Client: The target is an EAL domain-containing protein from a Chloroflexota bacterium.

Target sequence: MDRQGPPQRRFGPAAGDQLLGAVAGRSSFSTSLAAELTEALAGGQLALEFQTERRIAGALGRSGTIRSVEALVRWRHPSRGLVRPADFLPIAEESDLVERIGMWVLGEATARASVWQTSDPSLLGLSLSINMSAAELRRPHLVEHVLALLGEKAMAAESLTVEFQEDAVAADSRTAIDALRALREAQVRTSLDDCIAGPDLEQRLRRLPLDAIKIHPSMVAALGTAPGDASMRAMVVLARGLGLTTVAEGVETREQLARLRSLGCEFAQGYLYGKPLGASGISALLRAERRRRSDKSVTPSPG

Starting binder: NWDRLLELFREETGIEDQDEVEFRFEPFLAMYADALDEEDYRRDGSGTPEAEERHLRRVDNMTEEEFYEFLERLRQ

Co-folded model of the target and the binder:
Amino acid sequence: MDRQGPPQRRFGPAAGDQLLGAVAGRSSFSTSLAAELTEALAGGQLALEFQTERRIAGALGRSGTIRSVEALVRWRHPSRGLVRPADFLPIAEESDLVERIGMWVLGEATARASVWQTSDPSLLGLSLSINMSAAELRRPHLVEHVLALLGEKAMAAESLTVEFQEDAVAADSRTAIDALRALREAQVRTSLDDCIAGPDLEQRLRRLPLDAIKIHPSMVAALGTAPGDASMRAMVVLARGLGLTTVAEGVETREQLARLRSLGCEFAQGYLYGKPLGASGISALLRAERRRRSDKSVTPSPG
Amino acid sequence: NWDRLLELFREETGIEDQDEVEFRFEPFLAMYADALDEEDYRRDGSGTPEAEERHLRRVDNMTEEEFYEFLERLRQ
């Protein structure tokens, strides 16, 4: 997937006027959106939403405990409304914006997770997941920066999971793999996003420094058919044999959840549990879950 | 107050199973808090921890009128 783009070696604004006149057919939409995104980062238009990750099977058939939240960047554009990453991150990737946005996300998400963990002792085990692109994983001193930030926020390294897609470590990206390995050595967890069955999957997973895989929504959508159930079973068995935790993505129905439970998948994420929410929404959700669990203790009662 | 609102939620959604109604009510409360956060953002651009505490108190003190108003917003 490519973007646009002209080289990012630009002169000041005055030079741009003369040159752009000569190439008037260039798309001004992408240039305008990049400038808007740069201002959005400085002007507080970026925000986080979080999507919960739940343990699949719980005693008594209840929805599982929230184990983790995944931070998702959003752009609250003044006139377009909420712009999702798919619509703006490709433009950011053609410049240094993707790394700056990633660092903003890391800082804001760890700050927020630290607040949740310190506000309630039962949330000390709550984990935070963030996504990192190839550009971020190859950034010099990434690992040192992550660890310094975790120390500054007093957040245990094992509470952070870095999610990445396989293309972030594709083709000779030894620097990205070394960064992931160094993160794991420092106790930060790593997770391969959007994992789907395919040729040589076991070999590809063995080469990556992983703690978990997130199973692509298409495999979850195929549950309920004999081939879909067989593929999911094979994925879960493979992950277990490699010591990897499994998280199913895109879970939307109780039927899908029940099948995932019977196949041994450990965690789930998806709209069955609600859409992504801002920090206040997540805080309210965590409080409601604690109230429900406290009121329904499994402590034996005479009745 | 929580128990009363949960019962209203049961009546309005028609969900009879207790575990299922609580499962759906928790996200309902979370969405209300989220909507309050969005309103504050539009008014003054603030997303502070102090604003969050106000939102959580508003969830804790949600009136029946506020419940129905929000439920109607979600149905649209």

Consultant: All structures and changes in binding discussed here are computed predictions rather than experimental observations.

Client: The first trial is D37Q. In the binder's second helix, D37 only grazes target R76 and S280. What happens?

Consultant: The mutation is predicted to improve binding, and this variant becomes the parent. Q37 hydrogen-bonds to the backbone of target A279 and S280 and to the S280 side chain. Glutamine's extra reach and its ability to donate hydrogen bonds probably suit this helix end.

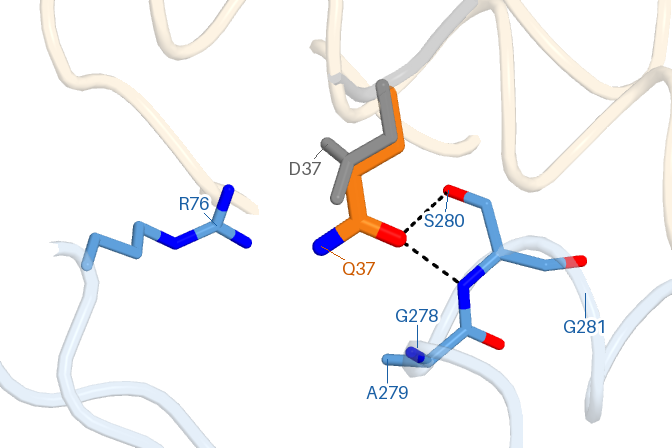
D37Q near target A279 and S280, with the old side chain gray, the new one orange and target residues blue. In every panel, a dashed line is a polar contact in that particular model; the text follows the consensus of the predictions, so the two can differ.

Client: Next come F23E, P27Q and G47D. In helix 2, F23 rests against target S63, L272 and Y273, and P27 brushes Y273 and L285. Loop residue G47 has no lasting contact.

Consultant: The combination outperforms the parent in silico and replaces it. E23 forms a salt bridge with target R254 and hydrogen-bonds to S63, Q27 bonds to the target's L272 backbone, and D47 pairs with target R76. The acids plausibly complement these arginines, but no single mutation can take the credit.

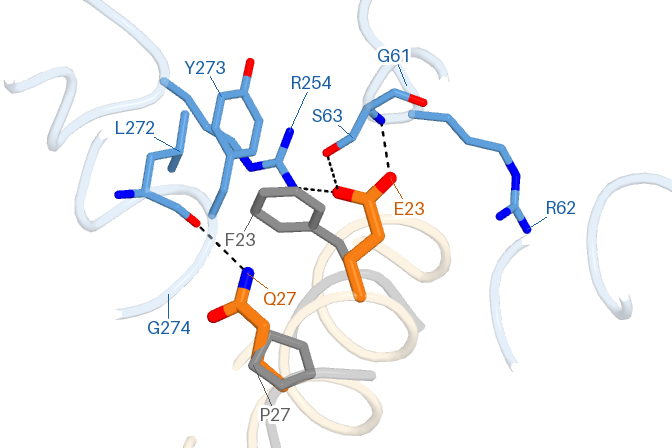
F23E and P27Q near target S63, R254, L272 and Y273.

Client: What about E23N with A33Q? E23 engages target R62, S63 and R254, while A33, also in helix 2, touches target S280.

Consultant: They are expected to reduce affinity sharply, so the parent stays. N23 has no stable partner. Q33 hydrogen-bonds to target S280, but binder Q37 loses its bonds to the target backbone there. The glutamines may compete for that spot, though the two mutations' effects are not separated.

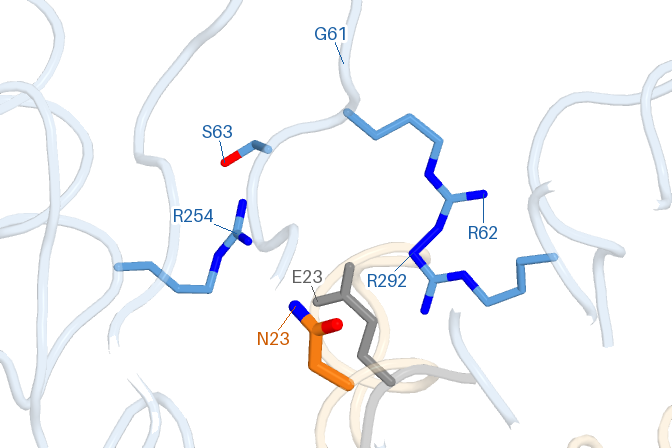
E23N near target R62, S63 and R254.

Client: And A33M alone, replacing that same alanine beside target S280?

Consultant: It underperforms in silico and is dropped. M33 spreads over target S280, G281 and A284, while binder Q37 loses contact with target G278. Extra contact does not help here, perhaps because bulk disturbs how the helix sits.

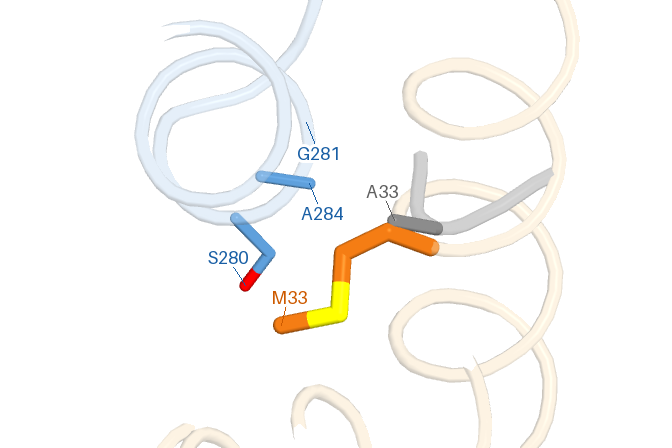
A33M near target S280, G281 and A284.

Client: How do A30M, D47Q and L56H fare? A30 in helix 2 lies against target G281 and L285, D47 pairs with target R76, and L56 in helix 3 covers target S283, A284 and R287.

Consultant: They are predicted to impair binding severely, and none is kept. No reliable bound arrangement emerges, so there are no new contacts to interpret. Methionine may be too large where alanine approaches a target glycine, but the other mutations could also matter.

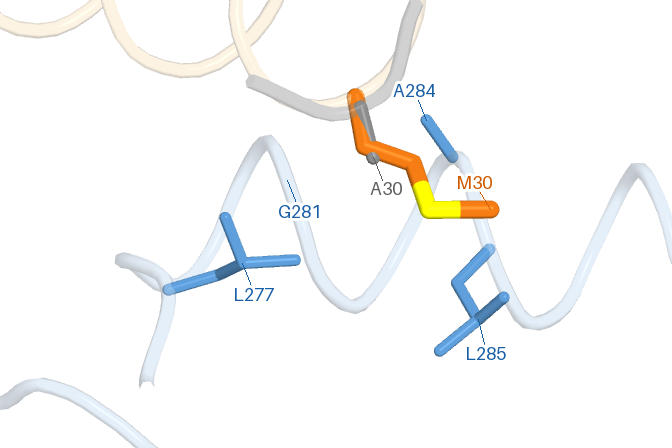
A30M near target G281, A284 and L285.

Client: Next are E23A and M31A in helix 2. E23 contacts target R62, S63 and R254, whereas M31 hardly reaches target K275 and L277.

Consultant: Predicted binding is essentially unchanged, and the parent stands. Neither alanine keeps a steady contact. This suggests that E23's polar network contributes little overall, possibly because burying a charge costs about as much as those bonds return.

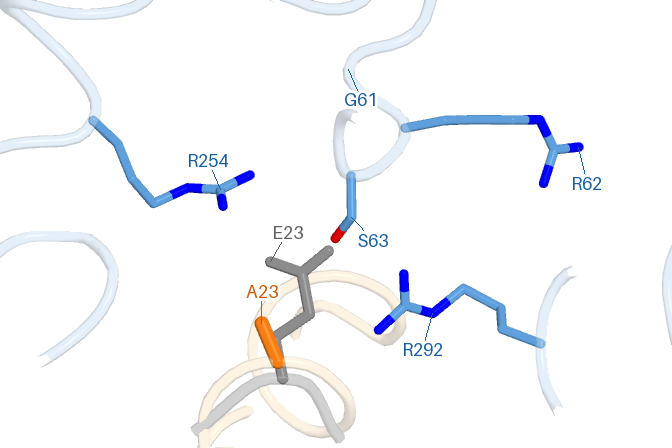
E23A near target R62, S63 and R254.

Client: What of E26L, Q37R and L56W? E26 in helix 2 touches target A288 and pairs with R292. Q37 bonds to the target's A279 and S280 backbone, and L56 meets target S283, A284 and R287.

Consultant: The variant performs about like the parent in silico and is not adopted. L26 contacts target A288, E289 and R292, and W56 lies on target A284, R287 and A288. R37 gives up the backbone bonds and approaches the like charge of target R76. Salt bridges form and break elsewhere too, so gains and losses may cancel.

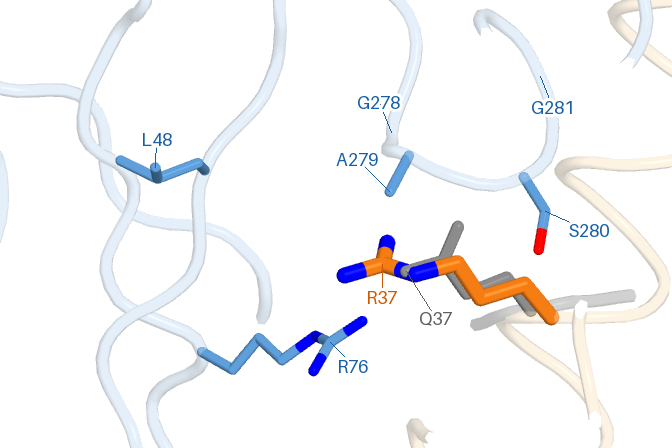
Q37R near target R76, A279 and S280.

Client: Now E20D, A33P and Y41D, all in helix 2. E20 pairs with target R254, A33 touches target S280, and Y41 leans on target R76 and bonds to the G44 backbone.

Consultant: This set is expected to reduce affinity greatly and is discarded. D20 keeps the salt bridge, P33 touches target S280 and G281, and D41 trades tyrosine's contacts for a salt bridge to target R76. Proline may distort the helix, and losing the aromatic ring may add to the cost.

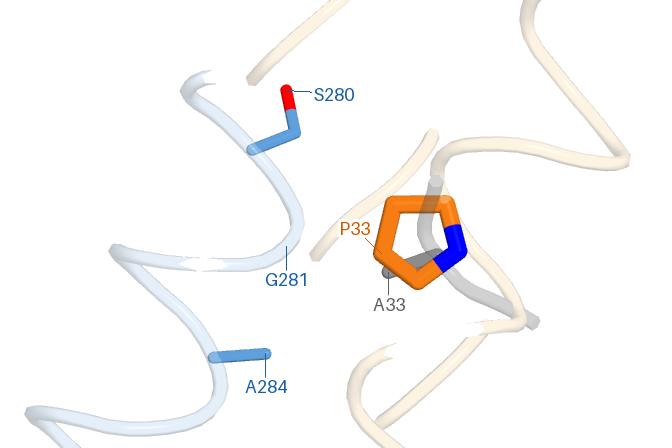
A33P near target S280, G281 and A284.

Client: And E22D, D34N and H55N? In helix 2, E22 pairs with target R62, while D34 touches target L277 and bonds to the G278 backbone, close to acidic E49. H55 in helix 3 hydrogen-bonds to target S280.

Consultant: Expected affinity stays about level, so the parent remains. D22 pairs with target K296 instead, N34 preserves the packing and backbone bond without the charge repulsion, and N55 loses touch with the target. These effects may be small or offsetting.

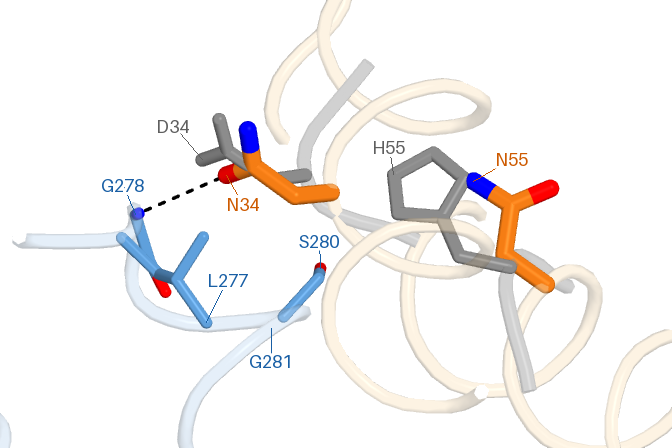
D34N and H55N near target L277, G278 and S280.

Client: What do E38W and E52S do? E38 in helix 2 pairs with target R76. E52 in helix 3 pairs with target R112 and contacts S280 and S283.

Consultant: Together they are expected to enhance affinity, and both carry forward. W38 lies against target A47, R76 and G278, while S52 hydrogen-bonds to target R112 and S280. Binder Y41 gains contacts with target L46 and A47, and the binder's T48 backbone bonds to target R112. Added aromatic packing and room for a closer fit may outweigh the lost salt bridges, though neither mutation is tested alone.

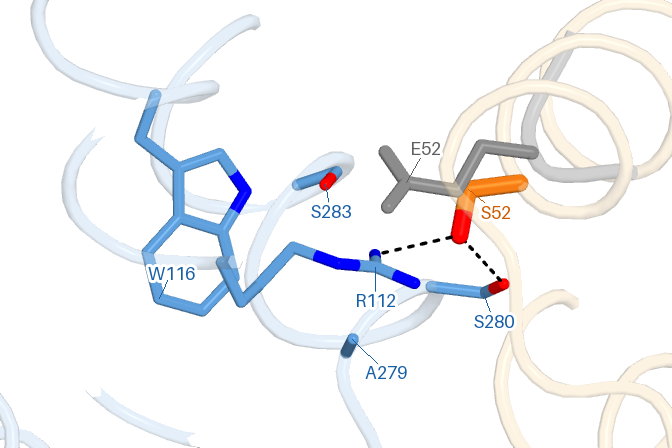
E52S near target R112, S280 and S283.

Client: Next are E23K, Q27M and L56A. In this parent, E23 pairs with target R62 and R254, Q27 bonds to the target's L272 backbone, and L56 spans target S283, A284 and R287.

Consultant: They are predicted to impair binding and are left behind. K23 puts a positive charge near target R254, M27 exchanges the hydrogen bond for contact with target G274 and L285, and A56 reaches only target R287. Repulsion and thinner packing are both plausible causes.

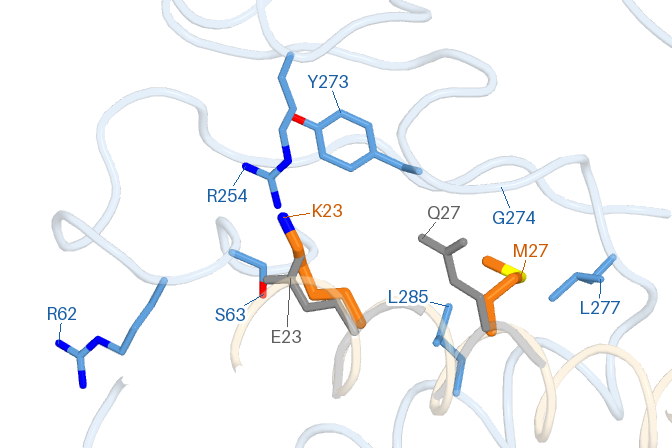
E23K and Q27M near target S63, R254, G274 and L285.

Client: What about D34N by itself? D34 still touches target L277 and bonds to the G278 backbone.

Consultant: It roughly matches the parent in silico, and D34 stays. N34 makes the same contacts, so the negative charge appears unnecessary.

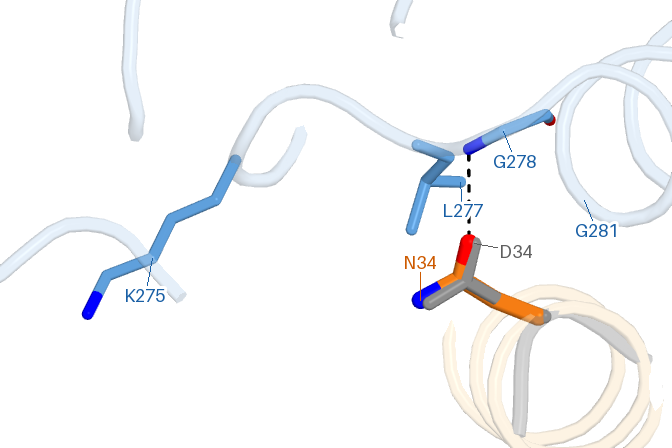
D34N near target L277 and G278.

Client: And A30M with D34I? A30 sits against target G281 and L285, and D34 against target L277 and G278.

Consultant: The pair underperforms by a wide margin in silico and is rejected. The binder cannot be placed with confidence. Both variants containing A30M behave this way, which points toward crowding at position 30 without isolating it. Isoleucine also cannot make a side-chain hydrogen bond at position 34.

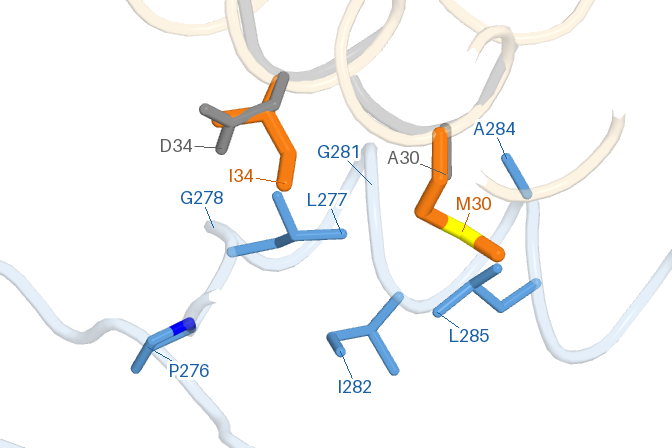
A30M and D34I laid onto the parent's pose, near target L277, G278, G281 and L285.

Client: How does Q27F fare? Q27 bonds to the target's L272 backbone and rests on Y273.

Consultant: No real change in binding is predicted, and the parent is retained. F27 contacts target Y273 and L285, so nonpolar packing may make up for the missing hydrogen bond.

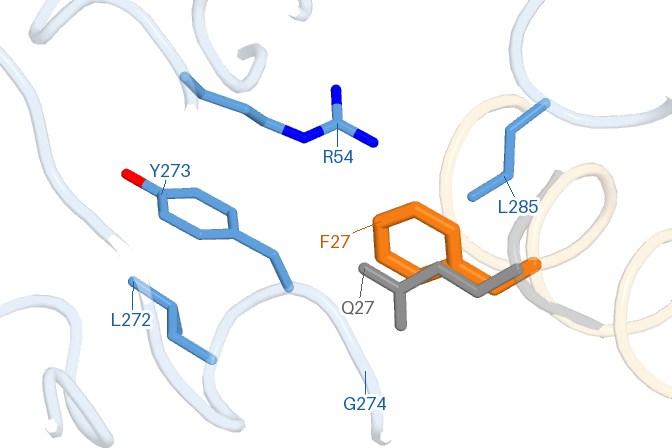
Q27F near target L272, Y273 and L285.

Client: And Q27L, replacing the same glutamine beside target L272 and Y273?

Consultant: Modelled affinity is again about the same, and Q27 stays. L27 touches only target G274, suggesting that this position is tolerant and its hydrogen bond dispensable.

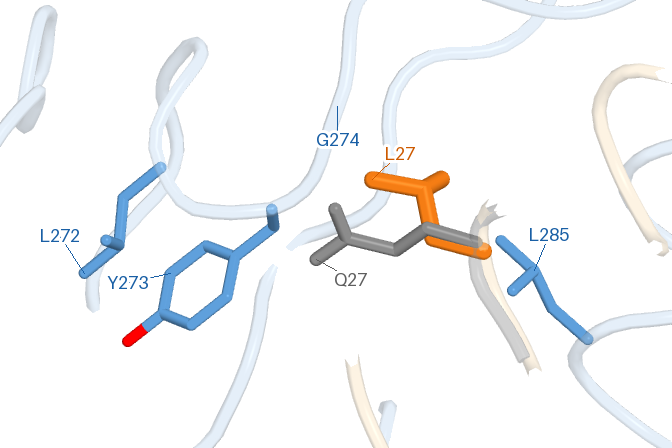
Q27L near target L272, Y273 and G274.

Client: What about E23R, E26G and L56F? E23 pairs with target R62 and R254, E26 with target R62 and R292, and L56 contacts target S283, A284 and R287.

Consultant: They are predicted to impair binding strongly, so the parent holds. R23 bonds to the target's L272 backbone but sits near positively charged R254. G26 scarcely contacts the target, and F56 retains target S283 and R287. Repulsion, lost salt bridges and glycine's tendency to loosen helices could all contribute.

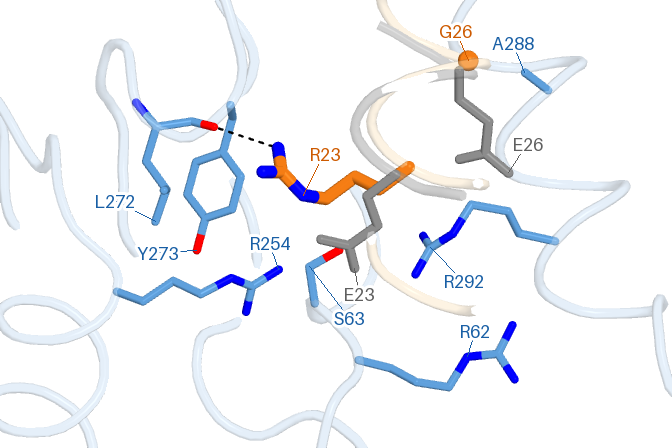
E23R and E26G near target R62, R254, L272 and R292.

Client: Which design is best overall?

Consultant: The one carrying F23E, P27Q, D37Q, E38W, G47D and E52S. It far outperforms the starting binder in silico, and its interface is predicted with confidence.

Final binder: NWDRLLELFREETGIEDQDEVEERFEQFLAMYADALQWEDYRRDGSDTPEASERHLRRVDNMTEEEFYEFLERLRQ

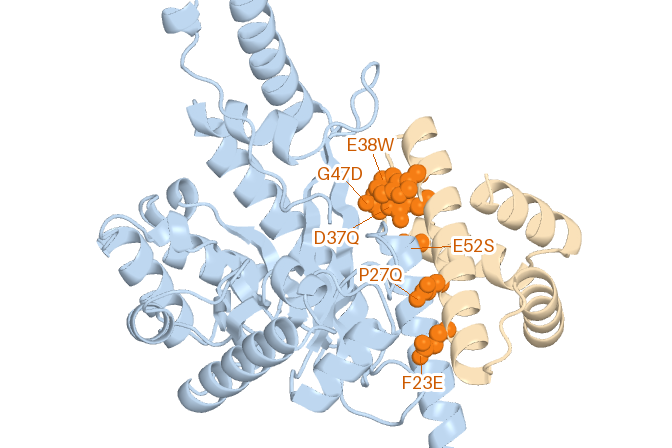
The final complex, with the target pale blue, the binder pale orange and side chains that differ from the start as orange spheres.

Client: So what does this target want from a binder?

Consultant: The predictions favor helices 2 and 3 fitting closely against the target stretch from L277 to A288. On the binder, that means small alanines at 30 and 33 and a glutamine at 37 to reach the target backbone. They also favor W38 and S52 together, the first packing alongside binder Y41 on target A47 and R76, the second bonding to target R112 and S280. Binder L56 adds nonpolar contact, and surrounding acids complement target R62, R112, R254, R287 and R292.

Binder position 27 accepts glutamine, phenylalanine or leucine, and 34 accepts aspartate or asparagine. Glutamate at 23 suits its surroundings but appears optional. The predictions argue against bulk at 33 and, less certainly because those mutations come in combinations, against bulk at 30, positive charge at 23, proline at 33 and glycine at 26.